# Side-chain swaps in a minibinder against a DUF3788 protein

We began with a helical minibinder of 94 residues, lying across strands and loops of a DUF3788 domain-containing protein from Eubacteriales.

The target: MDWQDMFFQDNKPTPEQIKAFINSPLWDNLNNALTSTYDVEPKLEYSKCSMQRGWNVKYKKRGKSLCTLYPQEGSFKALVIVNESNRVEVDLFINTCCDYIKQIYSEIDFFKGSKWLMIQIDNTSVLNDTLELIKFRA

The starting design: SLMERAVALLEEAMREGAPDEDAMRELSGPTFEDAIERFLAGDPEAAERNPEALEAARYILYLARIFGGGDSPRIRRLRRELDERAAEVRRRLQ

The binder's helices 1, 2 and 5 did most of the touching. Its L10, E55, A56 and Y59 gathered around target F111, while its A13, M14, M24 and L63 surrounded target W116. Binder E21 and F67 reached the target loop running from S47 to Q52, and binder E52 and R65 formed salt bridges with target K112 and E107, respectively.

Every structure and outcome here was a computed view of the interface, with nothing measured at the bench. Each mutant was made from, and compared with, the best design up to that point, which we call the parent.

## 1. A18E+L63F

The swaps A18E+L63F were predicted to boost binding, and this mutant became the parent. In the binder loop after helix 1, A18 had only grazed the target. Glutamate reached target K64, hydrogen-bonded to the S65 backbone and paired its charge with R137. On helix 5, phenylalanine replaced leucine against target W116, putting ring beside ring. Either swap could have supplied the gain.

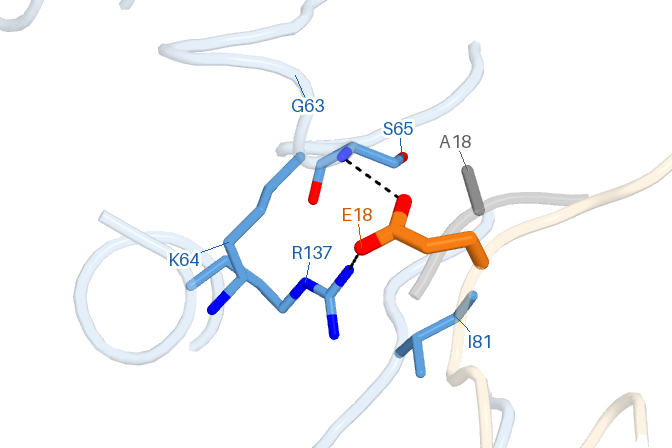
A18E near target K64, S65 and R137, with the old side chain gray, the new one orange and target residues blue. Throughout, dashed lines are the polar contacts of just the one model drawn; only those that persist from model to model count as bonds in the text.

## 2. G17Q+F63T

With G17Q+F63T, the modelled interface deteriorated. The loop glutamine kept the backbone bond to target R137 and added one to S65, although binder E18 lost its own bond there. Threonine at 63 no longer reached target W116, so uncovering that ring was a plausible cost.

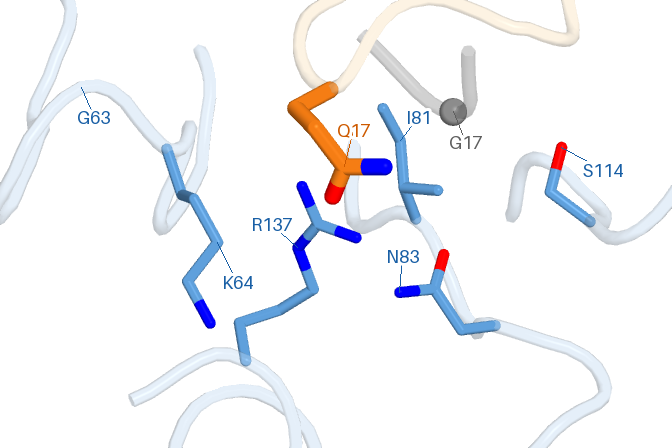
G17Q beside target K64, I81 and R137.

## 3. A46E+F63L

The calculation disfavored A46E+F63L. Position 46, on helix 4, stayed off the target with either residue. The restored leucine still touched target W116, but binder F67 lost target L79. This suggested that the larger phenylalanine filled the site better, though a cost from A46E could not be excluded.

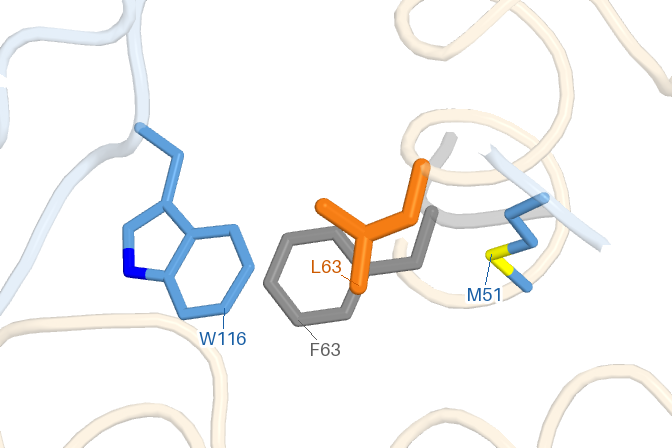
F63L with target M51 and W116.

## 4. E21D+P73A

Next came E21D+P73A, which was predicted to bind more tightly and was carried forward. On helix 2, the shorter aspartate kept hydrogen bonds to target S47 and the K48 backbone, giving up one to the C49 backbone. Perhaps it held that loop with less flexibility to lose. Position 73, on helix 6, made no lasting contact, but replacing its proline may have helped the helix.

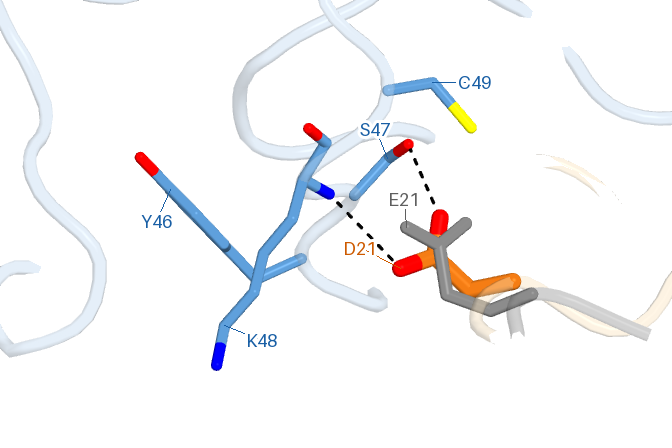
E21D alongside target Y46, S47, K48 and C49.

## 5. E11D+E55L

E11D+E55L was predicted to diminish binding sharply. On helix 1, E11 had lain against target F111 and K112, whereas aspartate, a carbon shorter, reached only K112. Leucine at 55, on helix 5, retained the contact with target F111. The shortened residue 11 was a natural suspect, although this pair alone could not settle it.

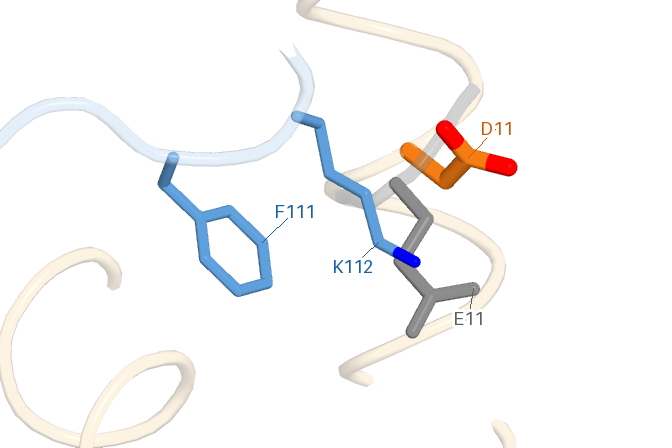
E11D next to target F111 and K112.

## 6. E55L+Y59W

The combination E55L+Y59W was predicted to be about neutral, so the parent stayed. L55 again touched target F111. Tryptophan, a turn along helix 5, spread onto target D109, K115 and W116, but lacked the tyrosine's hydrogen bond to the W116 backbone. Broader packing may have roughly offset that loss. Meanwhile, binder E18 traded target R137 for K60.

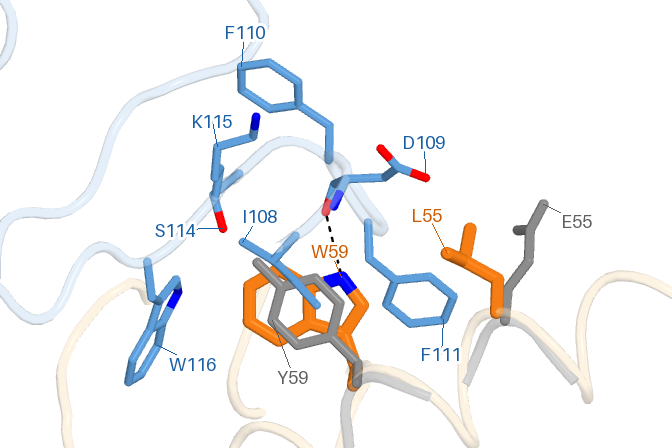
E55L+Y59W among target I108, D109, F111, K115 and W116.

## 7. E11D+A64S

For E11D+A64S, the prediction was much weaker binding. Serine at 64, on helix 5, merely brushed target M51, and D11 once more lost target F111. Two mutants with this aspartate had now fared badly, which pointed toward a need for reach at 11, though neither tested it alone.

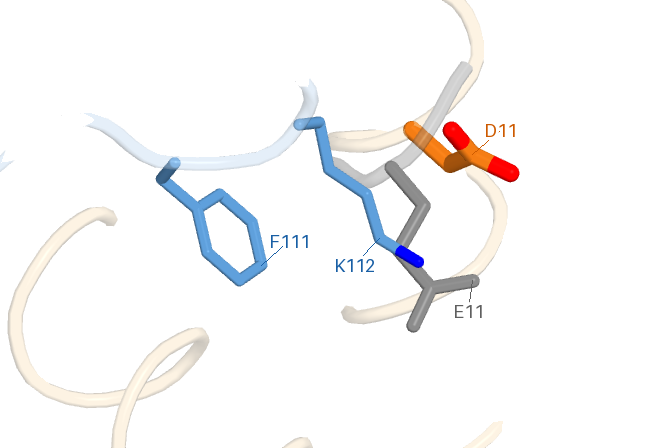
E11D and target residues F111 and K112.

## 8. I60V+R85I

I60V+R85I was predicted to be deleterious. Neither position, on helices 5 and 6 respectively, engaged the target before or after, so direct contacts did not explain the result. Binder M14 and G17 lost backbone bonds to target S114 and R137, possibly through a change in the binder's own packing.

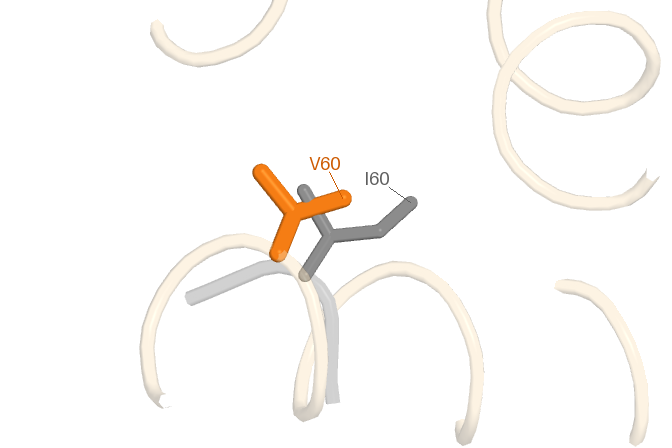
I60V, with no target residue near enough to be drawn.

## 9. E18A+D21E

Undoing two earlier swaps, E18A+D21E was strongly disfavored by the calculation. Alanine surrendered the loop's contacts with target K64, S65 and R137. Glutamate at 21 still bonded to the target K48 backbone but lost the hydrogen bond to S47. The parent's two acids seemed to matter as polar anchors, in shares we could not separate.

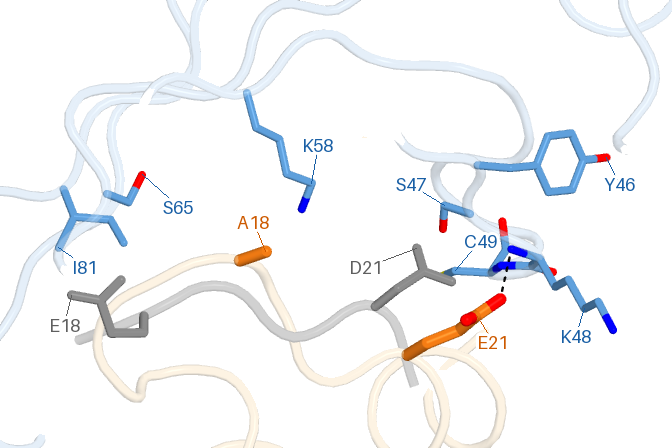
E18A+D21E with target S47, K48, K58, S65 and I81.

## 10. L10R+F63R

The modelled interface deteriorated severely with L10R+F63R. On helix 1, residue 10 left target F111 and brought a positive charge close to target K112. R63 still lay against target W116, but the binder shifted its pose. Charged groups were probably poor replacements for hydrophobic cover over these two rings.

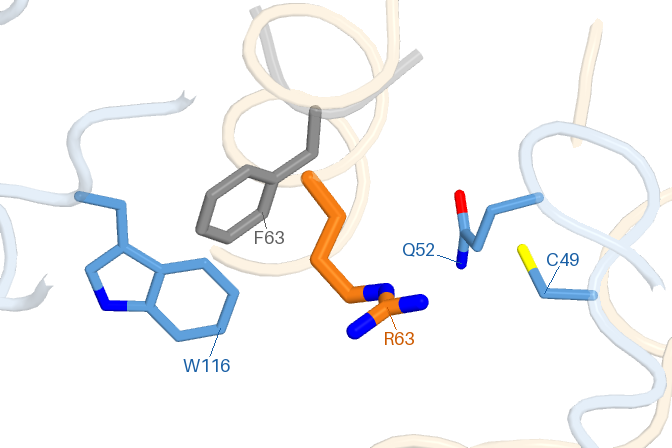
F63R near target C49, Q52 and W116.

## 11. M14I+R65K

The mutant M14I+R65K was predicted to bind more weakly. Lysine on helix 5 preserved the salt bridge to target E107. Isoleucine on helix 1 kept target F111 and K112, but lost W116 and the backbone bond to S114. A long, unbranched methionine appeared better able to span both aromatic residues.

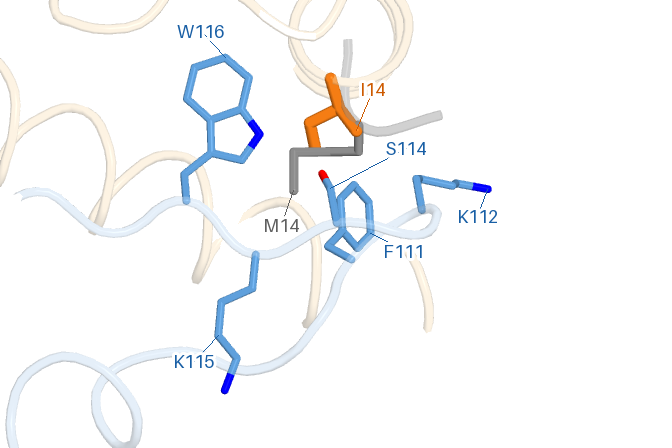
M14I facing target F111, K112, S114 and W116.

## 12. E55Y+A56V

On helix 5, E55Y+A56V was predicted to be highly deleterious. Tyrosine lay against target D109 instead of F111, while valine stayed on F111 with more bulk than alanine. Binder E11 also lost that ring, and binder M14 and G17 lost backbone bonds. Crowding around target F111 was one reasonable reading.

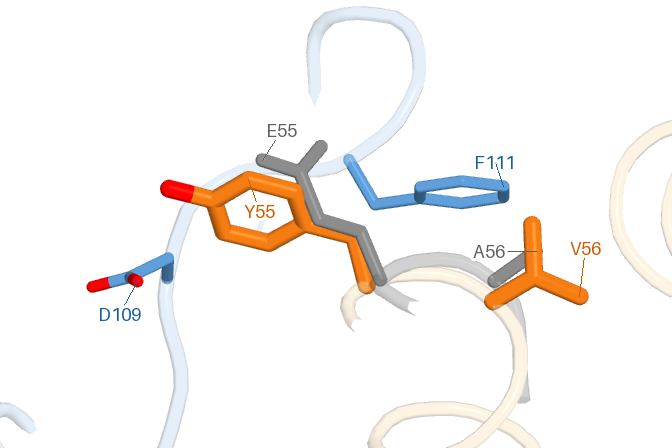
E55Y+A56V beside target D109 and F111.

## 13. Y59F+F67W

Two aromatic swaps on helix 5, Y59F+F67W, were predicted to diminish binding greatly. Without its hydroxyl, residue 59 made no hydrogen bonds to the target backbone at D109 and W116. Tryptophan at 67 kept target Q52 and M118, but lost C49, L79, W116 and the backbone bonds to S50 and M51. Both the missing donor and the oversized ring may have hurt.

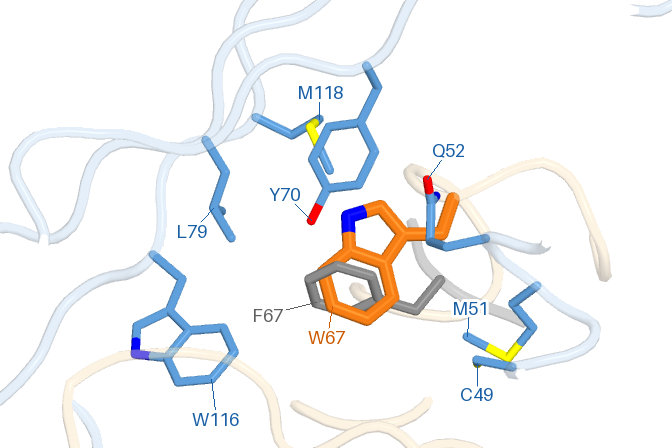
F67W amid target C49, M51, Q52, L79, W116 and M118.

## 14. V7I+E16R+E55L+Y59W

The calculation favored V7I+E16R+E55L+Y59W, and all four swaps passed into the new parent. L55 rested on target F111, while W59 covered target I108, F111, K115 and W116 and hydrogen-bonded to the D109 backbone.

Recall that those two swaps had been about neutral in the same parent. The difference therefore came with V7I+E16R on helix 1, although neither residue held on to the target. They may have adjusted how that helix sat, since binder A13 gained contact with target W116, but the contacts offered no firm explanation.

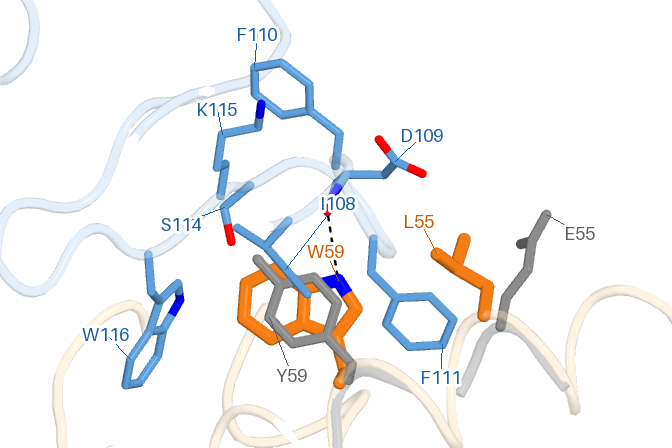
E55L+Y59W with target I108, D109, F111, K115 and W116.

## 15. L10D+M14K

L10D+M14K was predicted to bind far more weakly than its parent. Aspartate at 10 lost target F111 altogether. Lysine at 14 still touched target W116 and bonded to the K112 backbone, but it too left F111. Helix 1 had given up hydrophobic packing on that ring, and new polar contacts apparently could not compensate.

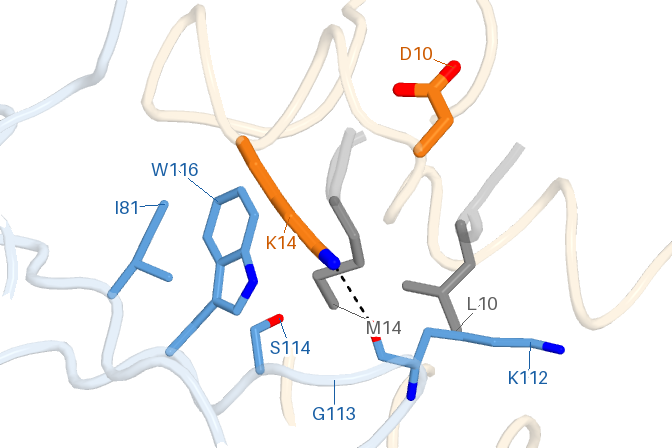
L10D+M14K near target K112, S114 and W116, with the old binder laid onto the new pose.

## 16. L10Y+R25F

With L10Y+R25F, the modelled interface deteriorated markedly. Tyrosine still touched target F111. Phenylalanine on helix 2 kept target C49 and removed a positive charge near K48, which might sound helpful. Yet it also lost the packing against that lysine, and binder D21 lost its bonds to target S47 and K48. That disturbance, or extra bulk at 10, could have been responsible.

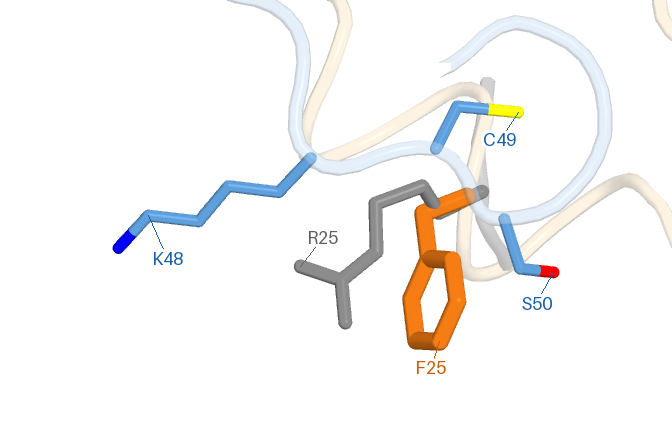
R25F alongside target K48, C49 and S50.

## 17. L10S+G17N

The pair L10S+G17N was heavily disfavored by the calculation. Serine remained against target F111, but offered much less nonpolar surface than leucine. In the loop, residue 17 exchanged its backbone bond to target R137 for one to S65, and binder A13 and P19 lost target W116 and T68. Thinner packing and the loss of glycine's flexibility were both plausible causes.

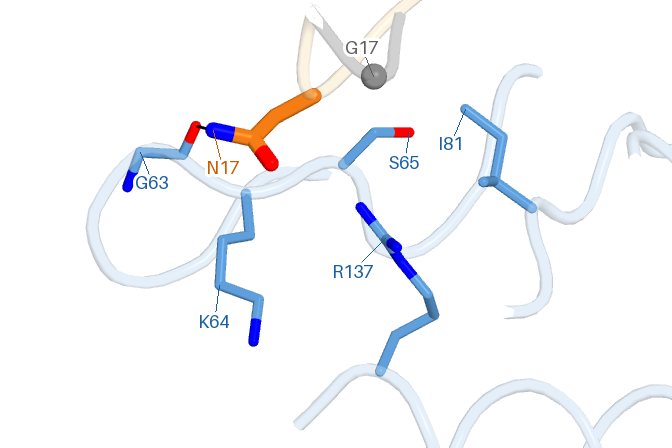
G17N near target K64, S65, I81 and R137.

## 18. E11H+Y62M+R65N+F67Q

E11H+Y62M+R65N+F67Q was predicted to be severely deleterious. The mutant could not be placed reliably on the target, so we knew only what had been replaced. E11 had touched target K112. Along helix 5, Y62 had met target I108 and W116, R65 had paired with target E107, and F67 had nestled among target C49, Q52, W116 and M118. Changing them together probably removed too much support.

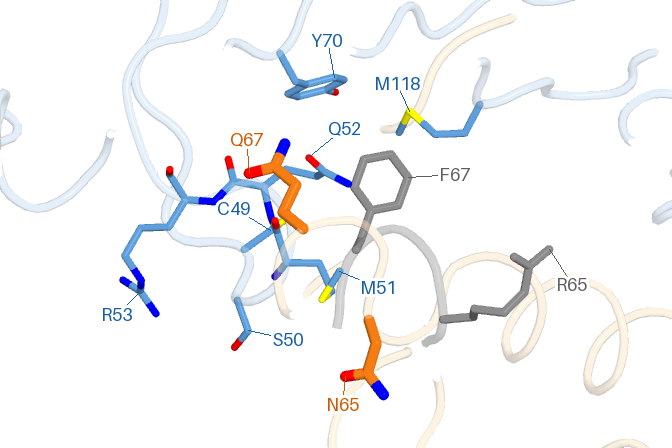
R65N+F67Q near target M51, Q52, Y70 and M118, with the mutant laid onto the earlier design's pose.

## What this target wanted from a binder

The best design was mutant 14: SLMERAIALLEEAMRRGEPDDDAMRELSGPTFEDAIERFLAGDPEAAERNPEALLAARWILYFARIFGGGDSARIRRLRRELDERAAEVRRRLQ

It carried V7I+E16R+A18E+E21D+E55L+Y59W+L63F+P73A, had a confidently modelled interface, and was predicted to bind far more tightly than the start.

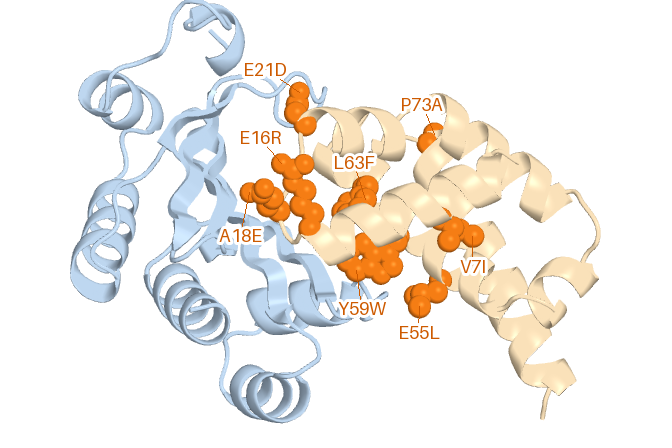
The whole final complex, with the target pale blue, the binder pale orange and side chains that differ from the start as orange spheres.

Because swaps always came in groups, the lessons for single positions remained inferences. Above all, the predictions favored well-fitted hydrophobic cover for target F111 and W116. On the binder, that meant leucine at 10, a long methionine at 14 and phenylalanine at 63, supported by glutamate at 11 and a small alanine at 56. Position 55 accepted glutamate or leucine, and 59 suited a ring that could also donate a hydrogen bond, tyrosine or tryptophan. Binder Y62 and F67 extended the patch toward target I108 and M118.

Around that center, the predictions favored glycine at binder position 17, glutamate at 18 within reach of target K60 or R137, aspartate at 21 against target S47 and K48, and a positive residue at 65 opposite target E107. They disfavored mutants that put charges at binder positions 10, 14 or 63, shortened 11, enlarged 10, 56 or 67, or removed the hydrogen-bond donor at 59.